The target is bacterial riboflavin synthase.

Target sequence: MRFRFVRIRRTVVFTGLVEEIGQIKTVRAAGASRQFAISAPKITADIKIDDSICINGVCLTVIRHDADSFEVQAVDETLRKTNLGQLQTGSKVNLERALRPTDRLGGHFVQGHVDGTARIISLEPQAAGKLMTVEVPESLCRYVIQHGSIALDGVSLTVARLAGNSITLALIPHTLASTTLGLRRPGDSLNVETDLLGKYIEKLMTHSAHGTEGIIDKLKAGGYITSQ

Starting minibinder: DDVDFDNMTPEELVALIEIAMFMYFAVSQAAEEFTEEAYEKAEKAVEKFLEDNPKKKKIFDKHKGELEELFEDFADLMEEEQ

Co-folded model of the target and the binder:
């Protein structure tokens, strides 16, 4: 296969399917960085130092662990760019271990590289679950695809409605029970990662190789990008 | 020298992009080890992904030239984002 000769860097990937709700045990300052000790008895049964863990959608490296907890360090930029800067003892966080090559892909491709934060505008009860409306930064909306995927606090969700800078997501009972999204309130800040598919489509639109104009036209016709 | 995307629907094109993305991540795991066993494992993972997705397998078999171009474009995107 031709791909055997391509030089490719190892890429850590996640699915946005949360495995466990962890709890912050301690927060320690380390210069401008912070170290978090996180209680997570389920995922710590099978982790090692230097493993990547997605924490509220932020990919961090395990620096220490014991029987039911692990420690990570977040640098200042991460603390400023994400809601991890708001974490304190007792805070609940969504946890997912990095995808292994033999694992099935359930959600969508998640890098654990948070693009920004969104604010919860409303949570509307439904017969089963809730409709959550969030406001995202305008700069991220171009990557959002109606009926496509988005990660909020590391949770893979389908975009039910896109209107301006507002995104509406349907939270089913399982998602509300198994993730921190069931604990959220209007005004809360969520980490946002847009789908790699949207970023790839935008690259095609701005840095086109030969024939890319036809790709863009087809994606517009299929409703994957807007005509504007 | 030209790869022609006009012979596929928008849905087929998106499926082909998704296949290219999966192939990139499977090969990226092998690149850490740089062994023939690791690359064989990546190839088997791609084969299993396609077996589990028969519609995608048909698109893969039909559009191999377009897939190779999309894979290289996606690899360039991932390199730029490092």
């Amino acid at each position: 296969m031709r791909f055997r000769f391509v030089r490719i860097r190892r890429t850590v990937v996640f699915t946005g399917l949360v495995e466990e709700i962890g709890q912050i045990k301690t927060v320690r300052a380390a210069g401008a960085s912070r170290q978090f000790a996180i209680s997570a008895p389920k995922i710590t049964a099978d982790i090692k130092i230097d493993d990547s863990i997605c924490i509220n959608g932020v990919c961090l490296t395990v620096i220490r662990h014991d029987a039911d907890s692990f420690e990570v360090q977040a640098v200042d930029e991460t603390l400023r760019k994400t809601n991890l800067g708001q974490l304190q003892t007792g805070s609940k966080v969504n946890l997912e271990r990095a995808l292994r090559p033999t694992d099935r892909l359930g959600g969508h491709f998640v890098q654990g590289h948070v693009d920004g934060t969104a604010r919860i505008i409303s949570l509307e009860p439904q017969a089963a679950g809730k409709l959550m409306t969030v406001e995202v930064p305008e700069s991220l909306c171009r990557y959002v695809i109606q009926h496509g995927s988005i990660a909020l606090d590391g949770v893979s969700l389908t975009v039910a409605r896109l209107a301006g800078n507002s995104i509406t997501l349907a939270l089913i009972p399982h998602t509300l029970a198994s993730t921190t999204l069931g604990l959220r309130r209007p005004g809360d800040s969520l980490n946002v990662e847009t789908d790699l598919l949207g970023k790839y489509i935008e690259k095609l639109m701005t840095h086109s190789a030969h024939g890319t104009e036809g790709i863009i036209d087809k994606l517009k016709a299929g409703g994957y990008i807007t005509s504007q | 020298d030209d790869v022609d995307f006009d012979n596929m629907t928008p849905e087929e094109l998106v499926a082909l992009i998704e296949i290219a993305m999966f192939m990139y991540f499977a090969v990226s795991q092998a690149a850490e080890e740089f062994t023939e066993e690791a690359y064989e494992k990546a190839e088997k993972a791609v084969e299993k992904f396609l077996e589990d997705n028969p519609k995608k397998k048909k698109i893969f078999d039909k559009h191999k030239g377009e897939l190779e171009e999309l894979f290289e474009d996606f690899a360039d995107l991932m390199e730029e984002e490092q």

Every structure and binding outcome here is a computed prediction, with no affinity measurement behind it.

## Variant 1: Y39W/F71W/E81Q

The way I see it, Y39W/F71W/E81Q is a non-event for predicted binding. In helix 3, the binder's F71 already packs against the target's F3 and I8. Tryptophan keeps those contacts, adds target F5 and hydrogen-bonds to the R4 backbone. The binder's W39 in helix 2 also reaches target F5, while Q81 only grazes the surface. Extra aromatic bulk seems to buy little here, and the start remains the working design.

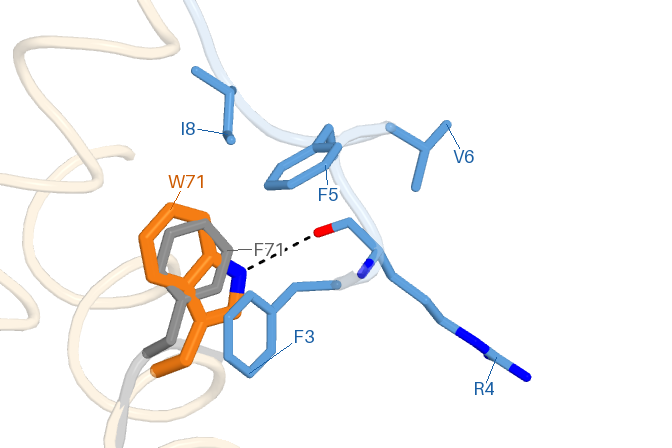
F71W beside target F3, R4, F5, V6 and I8, with the old side chain gray, the new one orange and target residues blue. Throughout, dashed lines are the polar contacts of just the one model drawn; the text follows the consensus of the predictions, so the two can differ.

## Variant 2: P10A/E68Q

Introduced into the binder, P10A/E68Q leaves the predicted affinity essentially unchanged. In helix 1, replacing proline with alanine trades packing on target K218 and G222 for L219 and Y224. In helix 3, Q68 touches target R4, where the glutamate had no steady partner. This looks like a reshuffling of contacts, and neither mutation is kept.

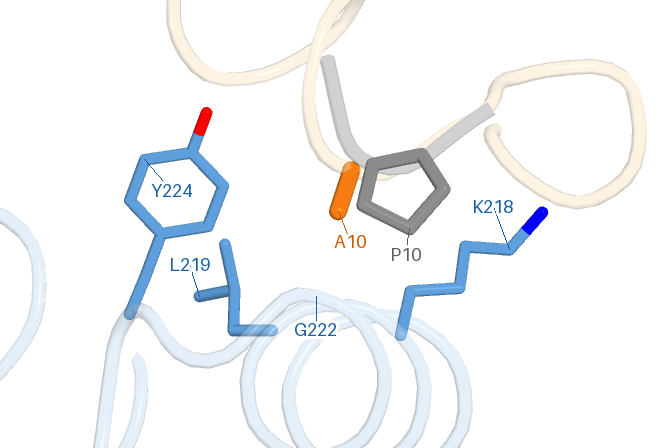
P10A with target K218, L219, G222 and Y224.

## Variant 3: D1S/D2K

It seems that D1S/D2K, placed in the working design, is inconsequential for modelled binding. The pair makes the binder's N-terminal loop less acidic, but neither position holds a steady target contact before or after. The changed charge has no evident partner in this pose, so the working design stands.

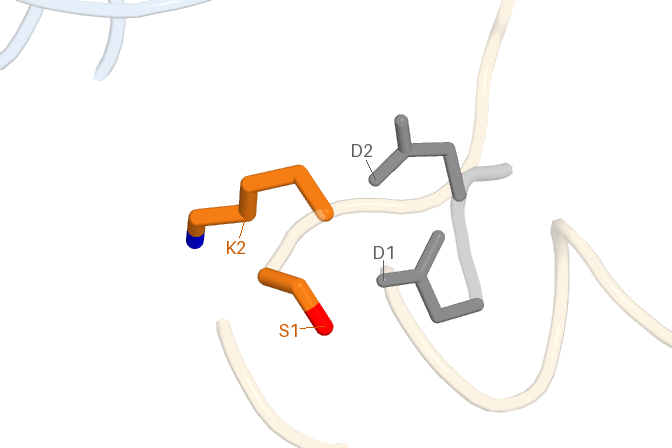
D1S and D2K, with the old binder laid onto the new pose and no target residue near enough to draw.

## Variant 4: F71G/L77E

In silico, the F71G/L77E variant's affinity is on par with the working design. Glycine removes the helix 3 ring that lay against target F3 and I8. The binder's E77 retains the leucine's packing on target Y200 and K203 and forms a salt bridge with K203, while binder E80 loses its own bridge to that lysine. Either F71 contributes little or other changes compensate. Neither mutation is carried forward.

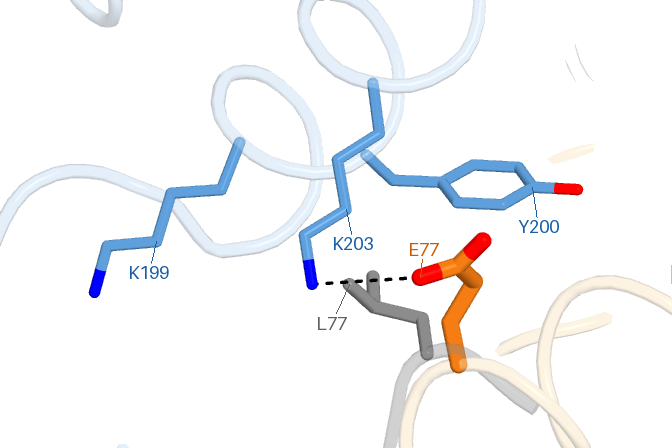
L77E with target K199, Y200 and K203.

## Variant 5: A31P/E68M

As I read the prediction, A31P/E68M makes no real difference to binding. The binder's A31, in the loop after helix 1, only brushes target I8, and proline gives that up. In helix 3, M68 finds no steadier partner than glutamate did. Little contact is at stake, and the working design stays.

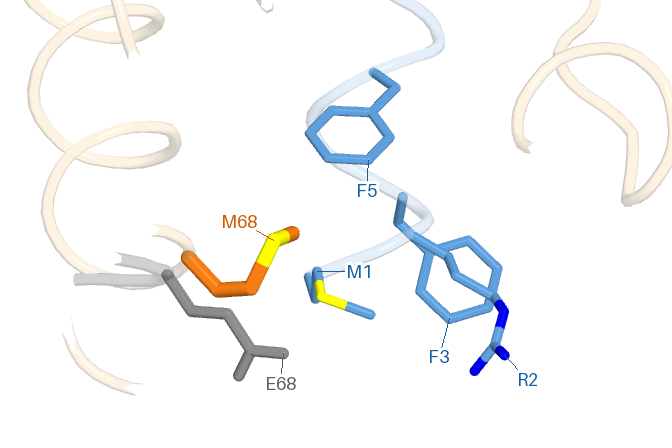
E68M near target M1, R2, F3 and F5.

## Variant 6: F22Y/Q29M/E68D

With F22Y/Q29M/E68D in the binder, computed affinity is conserved. Near the end of helix 1, binder Q29 hydrogen-bonds to target R10 and the T11 backbone. Methionine cannot replace those bonds but packs on target V13, L99, R100 and P101, so nonpolar contact may offset the loss. The binder's Y22 keeps target F109 and adds L105, and D68 stays out of contact. None is adopted.

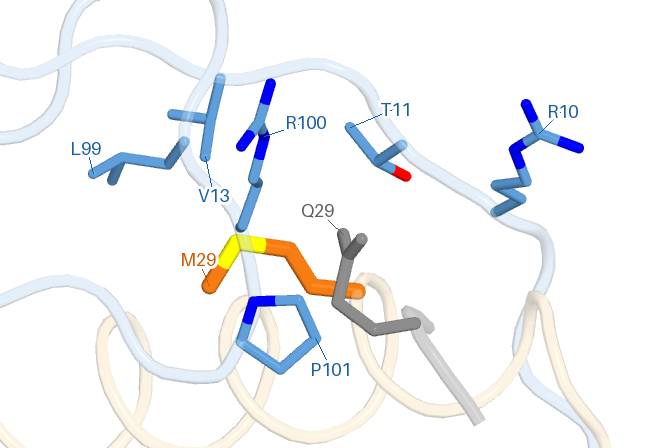
Q29M with target R10, T11, V13, L99, R100 and P101.

## Variant 7: F25W/D73I

Placed in the working design, F25W/D73I appears favorable to predicted binding. In helix 1, binder F25 packs only on target V13. The larger tryptophan also reaches L99, R100 and F109, and it hydrogen-bonds to the T11 backbone, something a phenyl ring cannot do.

In helix 3, isoleucine replaces an aspartate lying against target Y200 and extends the packing to L204. A hydrocarbon side chain plausibly suits that surface better than a carboxylate, which is costly to strip of water. Either mutation could account for the gain, and both enter the working design.

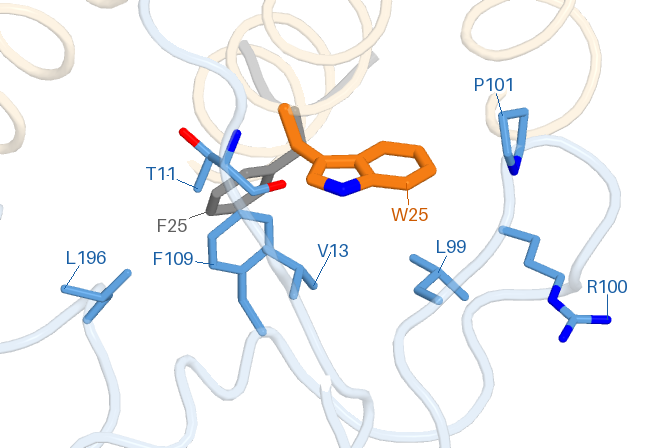
F25W with target T11, V13, L99, R100, P101, F109 and L196.

## Variant 8: L70M/E79L/E80P

In silico, affinity for L70M/E79L/E80P declines relative to the working design. All three sit in helix 3. The binder's M70 keeps the backbone hydrogen bond to target Y200 but shifts its packing from Y200 to I215, and L79 picks up target R7. P80 loses the glutamate's salt bridge to target K203. That bridge also disappears in variant 4 without a net cost, although E77 replaces it there. I suspect proline's disruption of the helix as well, but the mutations are not separated. All are dropped.

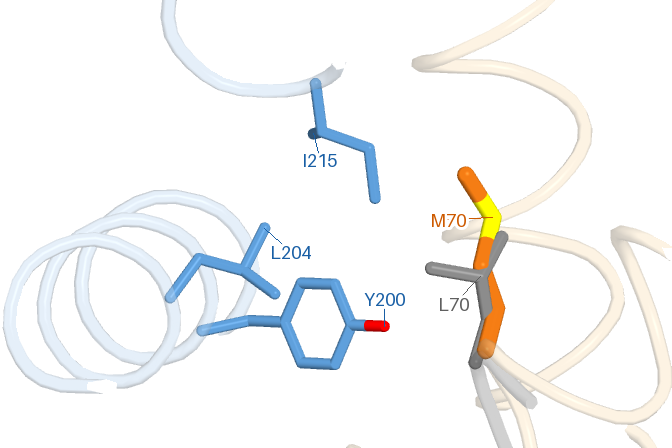
L70M with target Y200, L204 and I215.

## Variant 9: Q29L/E68W

To my eye, Q29L/E68W is a wash for predicted binding. The binder's L29 exchanges a hydrogen bond to the target T11 backbone for packing on R10 and P101, much like the earlier trade with methionine. W68 moves its contact from target M1 to F3, while binder F71 loses F3, so one ring may simply substitute for another. The working design is unchanged.

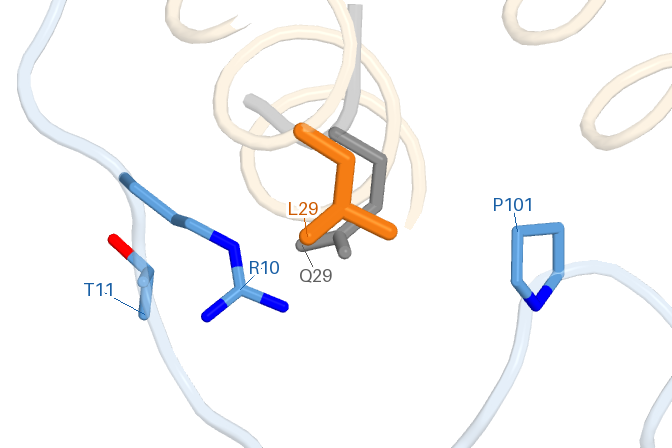
Q29L with target R10, T11 and P101.

## Variant 10: S28K/E68D/L77M

Introducing S28K/E68D/L77M compromises the modelled affinity. The binder's small S28, in helix 1, packs on target R10 and T11 and hydrogen-bonds to the T11 backbone. Lysine retains only the T11 packing, and binder W25 and Q29 lose their bonds to that backbone too. In helix 3, D68 lets go of target M1, while M77 preserves the contacts with Y200 and K203. A long, positive side chain beside an arginine-rich loop is my likeliest explanation, though it is not tested alone. The variant is set aside.

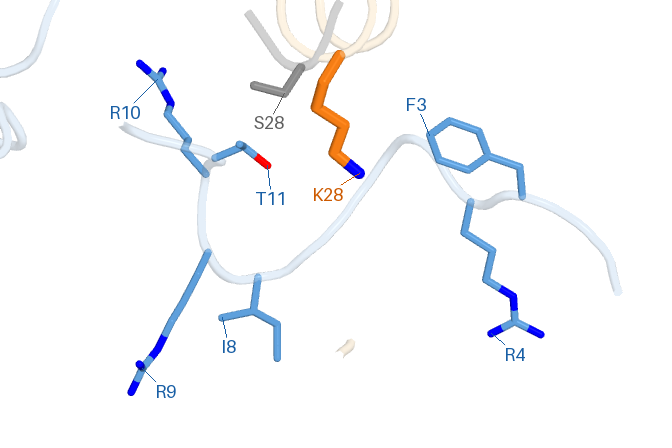
S28K with target F3, R4, I8, R9, R10 and T11.

## Variant 11: E18Q/M21I/Q29Y

It seems that E18Q/M21I/Q29Y, all in helix 1, is unfavorable to computed binding. The binder's Q18 grazes target L197 just as glutamate did. I21 keeps the methionine's contacts with target F109 and L196 and adds Y200, but binder I73 loses Y200 and L204. Y29 gives up the T11 backbone bond and rests on target P101. The stiffer, branched isoleucine or the bulky tyrosine may alter how the helices seat. None is retained.

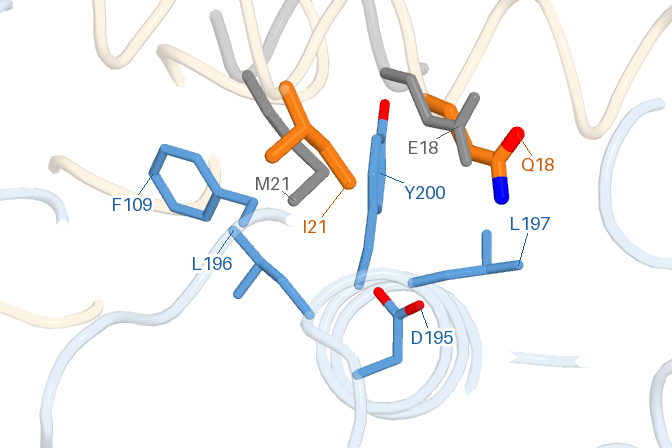
M21I and E18Q with target F109, D195, L196, L197 and Y200.

## Variant 12: P10A/V14I/I17A

In silico, P10A/V14I/I17A improves affinity over the working design. Along helix 1, the binder's I14 keeps the valine's contacts with target L197 and Y224 and extends to I201 and L219. A turn later, A17 gives up L197 but still touches Y200, and binder M21 gains both. A10 lies on target L219 and Y224.

Growing one side chain while trimming its neighbor may let the helix fit this hydrophobic face more closely. P10A brought no gain in variant 2, which hints at the other mutations or the combination. All three join the working design.

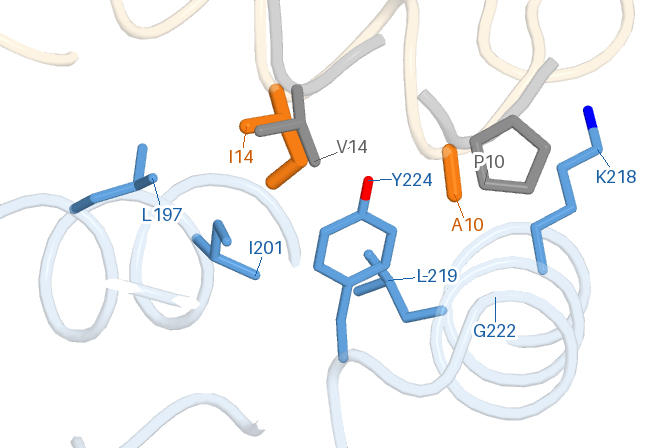
V14I and P10A with target L197, I201, K218, L219, G222 and Y224.

## Variant 13: D2K/V46I

The way I see it, D2K/V46I is a gain for predicted binding. The binder's N-terminal loop now engages: K2 hydrogen-bonds to the target T206 backbone and packs on H207 and A209, whereas aspartate had no steady contact. Binder V3 pairs backbone to backbone with target H207 and A209, and binder F5 reaches L204, though D6 loses its bond to K218. Position 46 in helix 2 has no steady target contact with either side chain.

The docked loop is the likely source of the gain. However, D2K made no contact in variant 3, so its effect seems to depend on the surrounding design. Both mutations are carried forward.

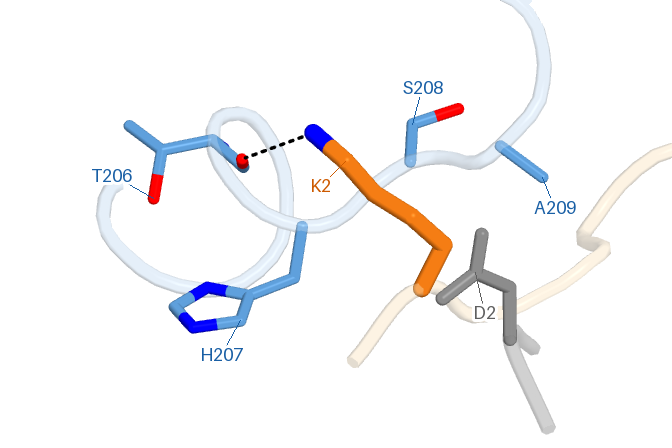
D2K with target T206, H207, S208 and A209.

## Variant 14: E68Q/F74Y

Introduced into helix 3, E68Q/F74Y gives a predicted affinity that holds level. The binder's Y74 packs on target L196 and Y200 as phenylalanine did, and its hydroxyl finds no hydrogen bond with the target. Q68 picks up target F3. The shared ring appears sufficient at 74, and the working design stays as it is.

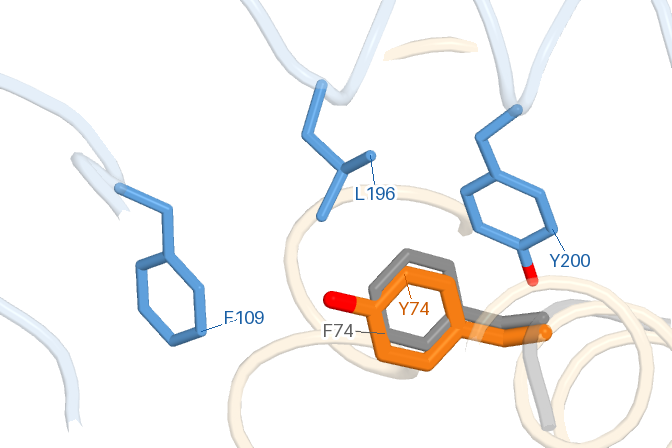
F74Y with target F109, L196 and Y200.

## Variant 15: A17G/M21V

In the working design, A17G/M21V looks strongly unfavorable to modelled binding. The binder's M21 spans target F109, L196, L197 and Y200, while the shorter valine reaches only F109. G17 loses the methyl group that packed on target Y200, and binder A20 loses that tyrosine too. Together the mutations probably hollow out the middle of the interface. Glycine and valine also favor helices less than the residues they replace, which may weaken helix 1. Both are discarded.

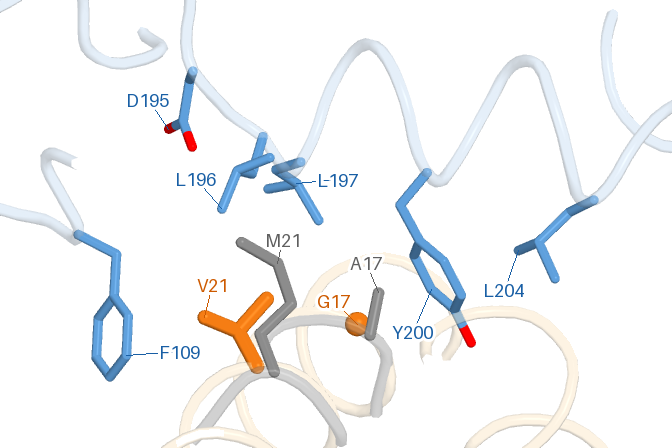
M21V and A17G with target F109, D195, L196, L197, Y200 and L204.

## Variant 16: D4K/Q29I/Y39F

In silico, the D4K/Q29I/Y39F variant's affinity falls below that of the working design. In the binder's N-terminal loop, K4 loses the aspartate's hydrogen bond to target H210. Binder K2 also releases T206 and H207, and binder F5 releases L204. I29 swaps bonds to target R10 and T11 for packing on R10 and P101, while F39 still lies on target F5. Since leucine was tolerated at 29, I lean toward the loosened loop as the cause, though isoleucine's branching could matter. Nothing is kept.

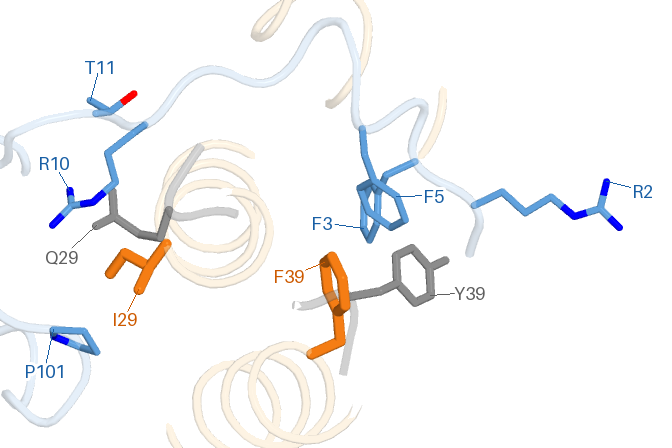
Q29I and Y39F with target R2, F3, F5, R10, T11 and P101.

## Variant 17: Y24H/K64L/F74Y

My reading is that Y24H/K64L/F74Y is neutral for predicted binding. In helix 1, the binder's smaller H24 ring still packs on target I8. In helix 3, L64 loses only a glancing touch on target M1, and Y74 again holds L196 and Y200. Binder W25 loses its bond to the T11 backbone with no net penalty, suggesting that this bond is not essential. The working design stands.

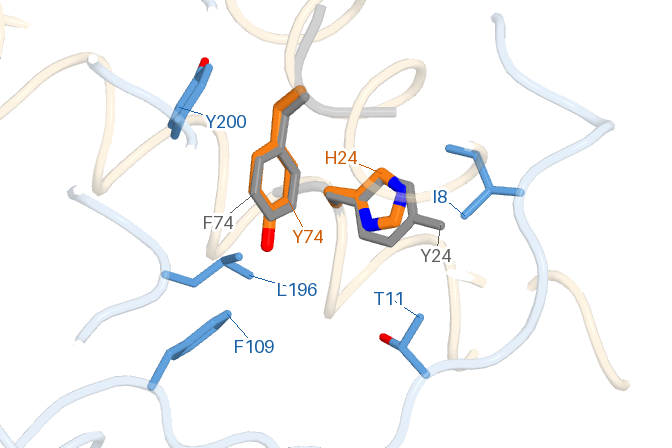
F74Y and Y24H with target I8, T11, F109, L196 and Y200.

## Variant 18: L70M/I73T

With L70M/I73T in helix 3, computed affinity is about the same. The binder's M70 matches leucine's packing on target L204 and its backbone bond to Y200, which makes L70M a less likely culprit in variant 8. T73 loses target H207 but keeps Y200, K203 and L204, so a smaller, uncharged branched residue seems adequate. Binder K2 also loses its T206 bond without a net cost. Neither mutation is adopted.

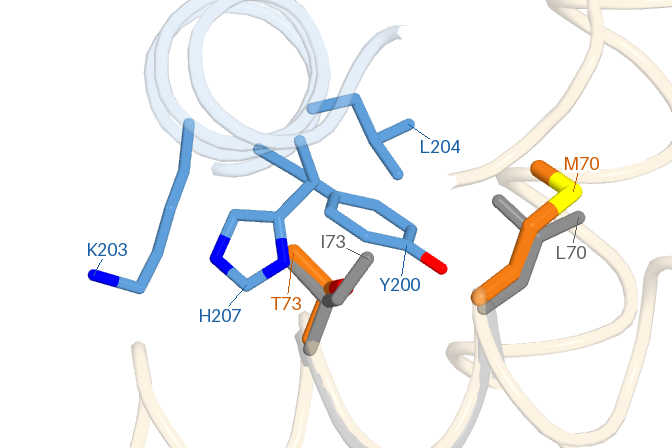
I73T and L70M with target Y200, K203, L204 and H207.

## What the target wants

The best design overall is variant 13, which carries D2K/P10A/V14I/I17A/F25W/V46I/D73I. It has a confidently modelled interface and is predicted to bind far better than the start.

Final sequence: DKVDFDNMTAEELIALAEIAMFMYWAVSQAAEEFTEEAYEKAEKAIEKFLEDNPKKKKIFDKHKGELEELFEIFADLMEEEQ

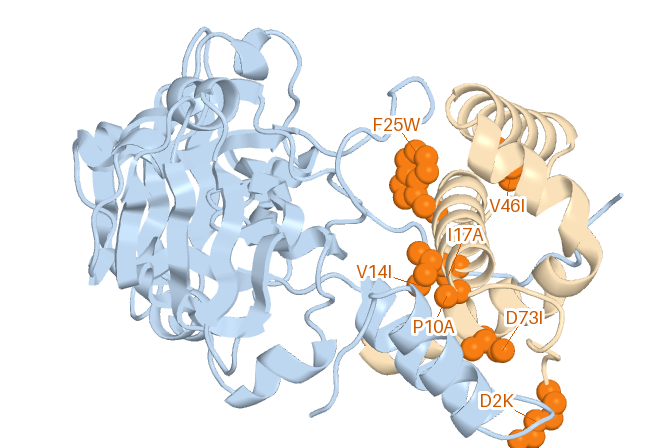
The whole final complex, with the target pale blue, the binder pale orange and side chains that differ from the start as orange spheres.

The predictions favor close hydrophobic packing on the target's L196, L197, Y200, I201 and L204, with nearby F109 and Y224. On binder helix 1, that means isoleucine at 14, a small alanine at 17 and a long, flexible methionine at 21. On helix 3, it means leucine or methionine at 70, an uncharged isoleucine or threonine at 73 and phenylalanine or tyrosine at 74.

They also favor a large aromatic at binder position 25, spanning target V13, L99 and F109, and a small serine at 28 against the T11 backbone. The binder's N-terminal loop does best lying along target T206 to H210, with lysine at 2, backbone pairing at 3 and aspartate at 4. Extra bulk toward the target's N-terminus shows no computed benefit, and binder position 68 tolerates widely different side chains.

Above all, the predictions argue against shrinking binder A17 and M21 together. Lysine at 4 or 28, isoleucine at 21, tyrosine or isoleucine at 29 and proline at 80 also call for caution, although each appears only alongside other mutations.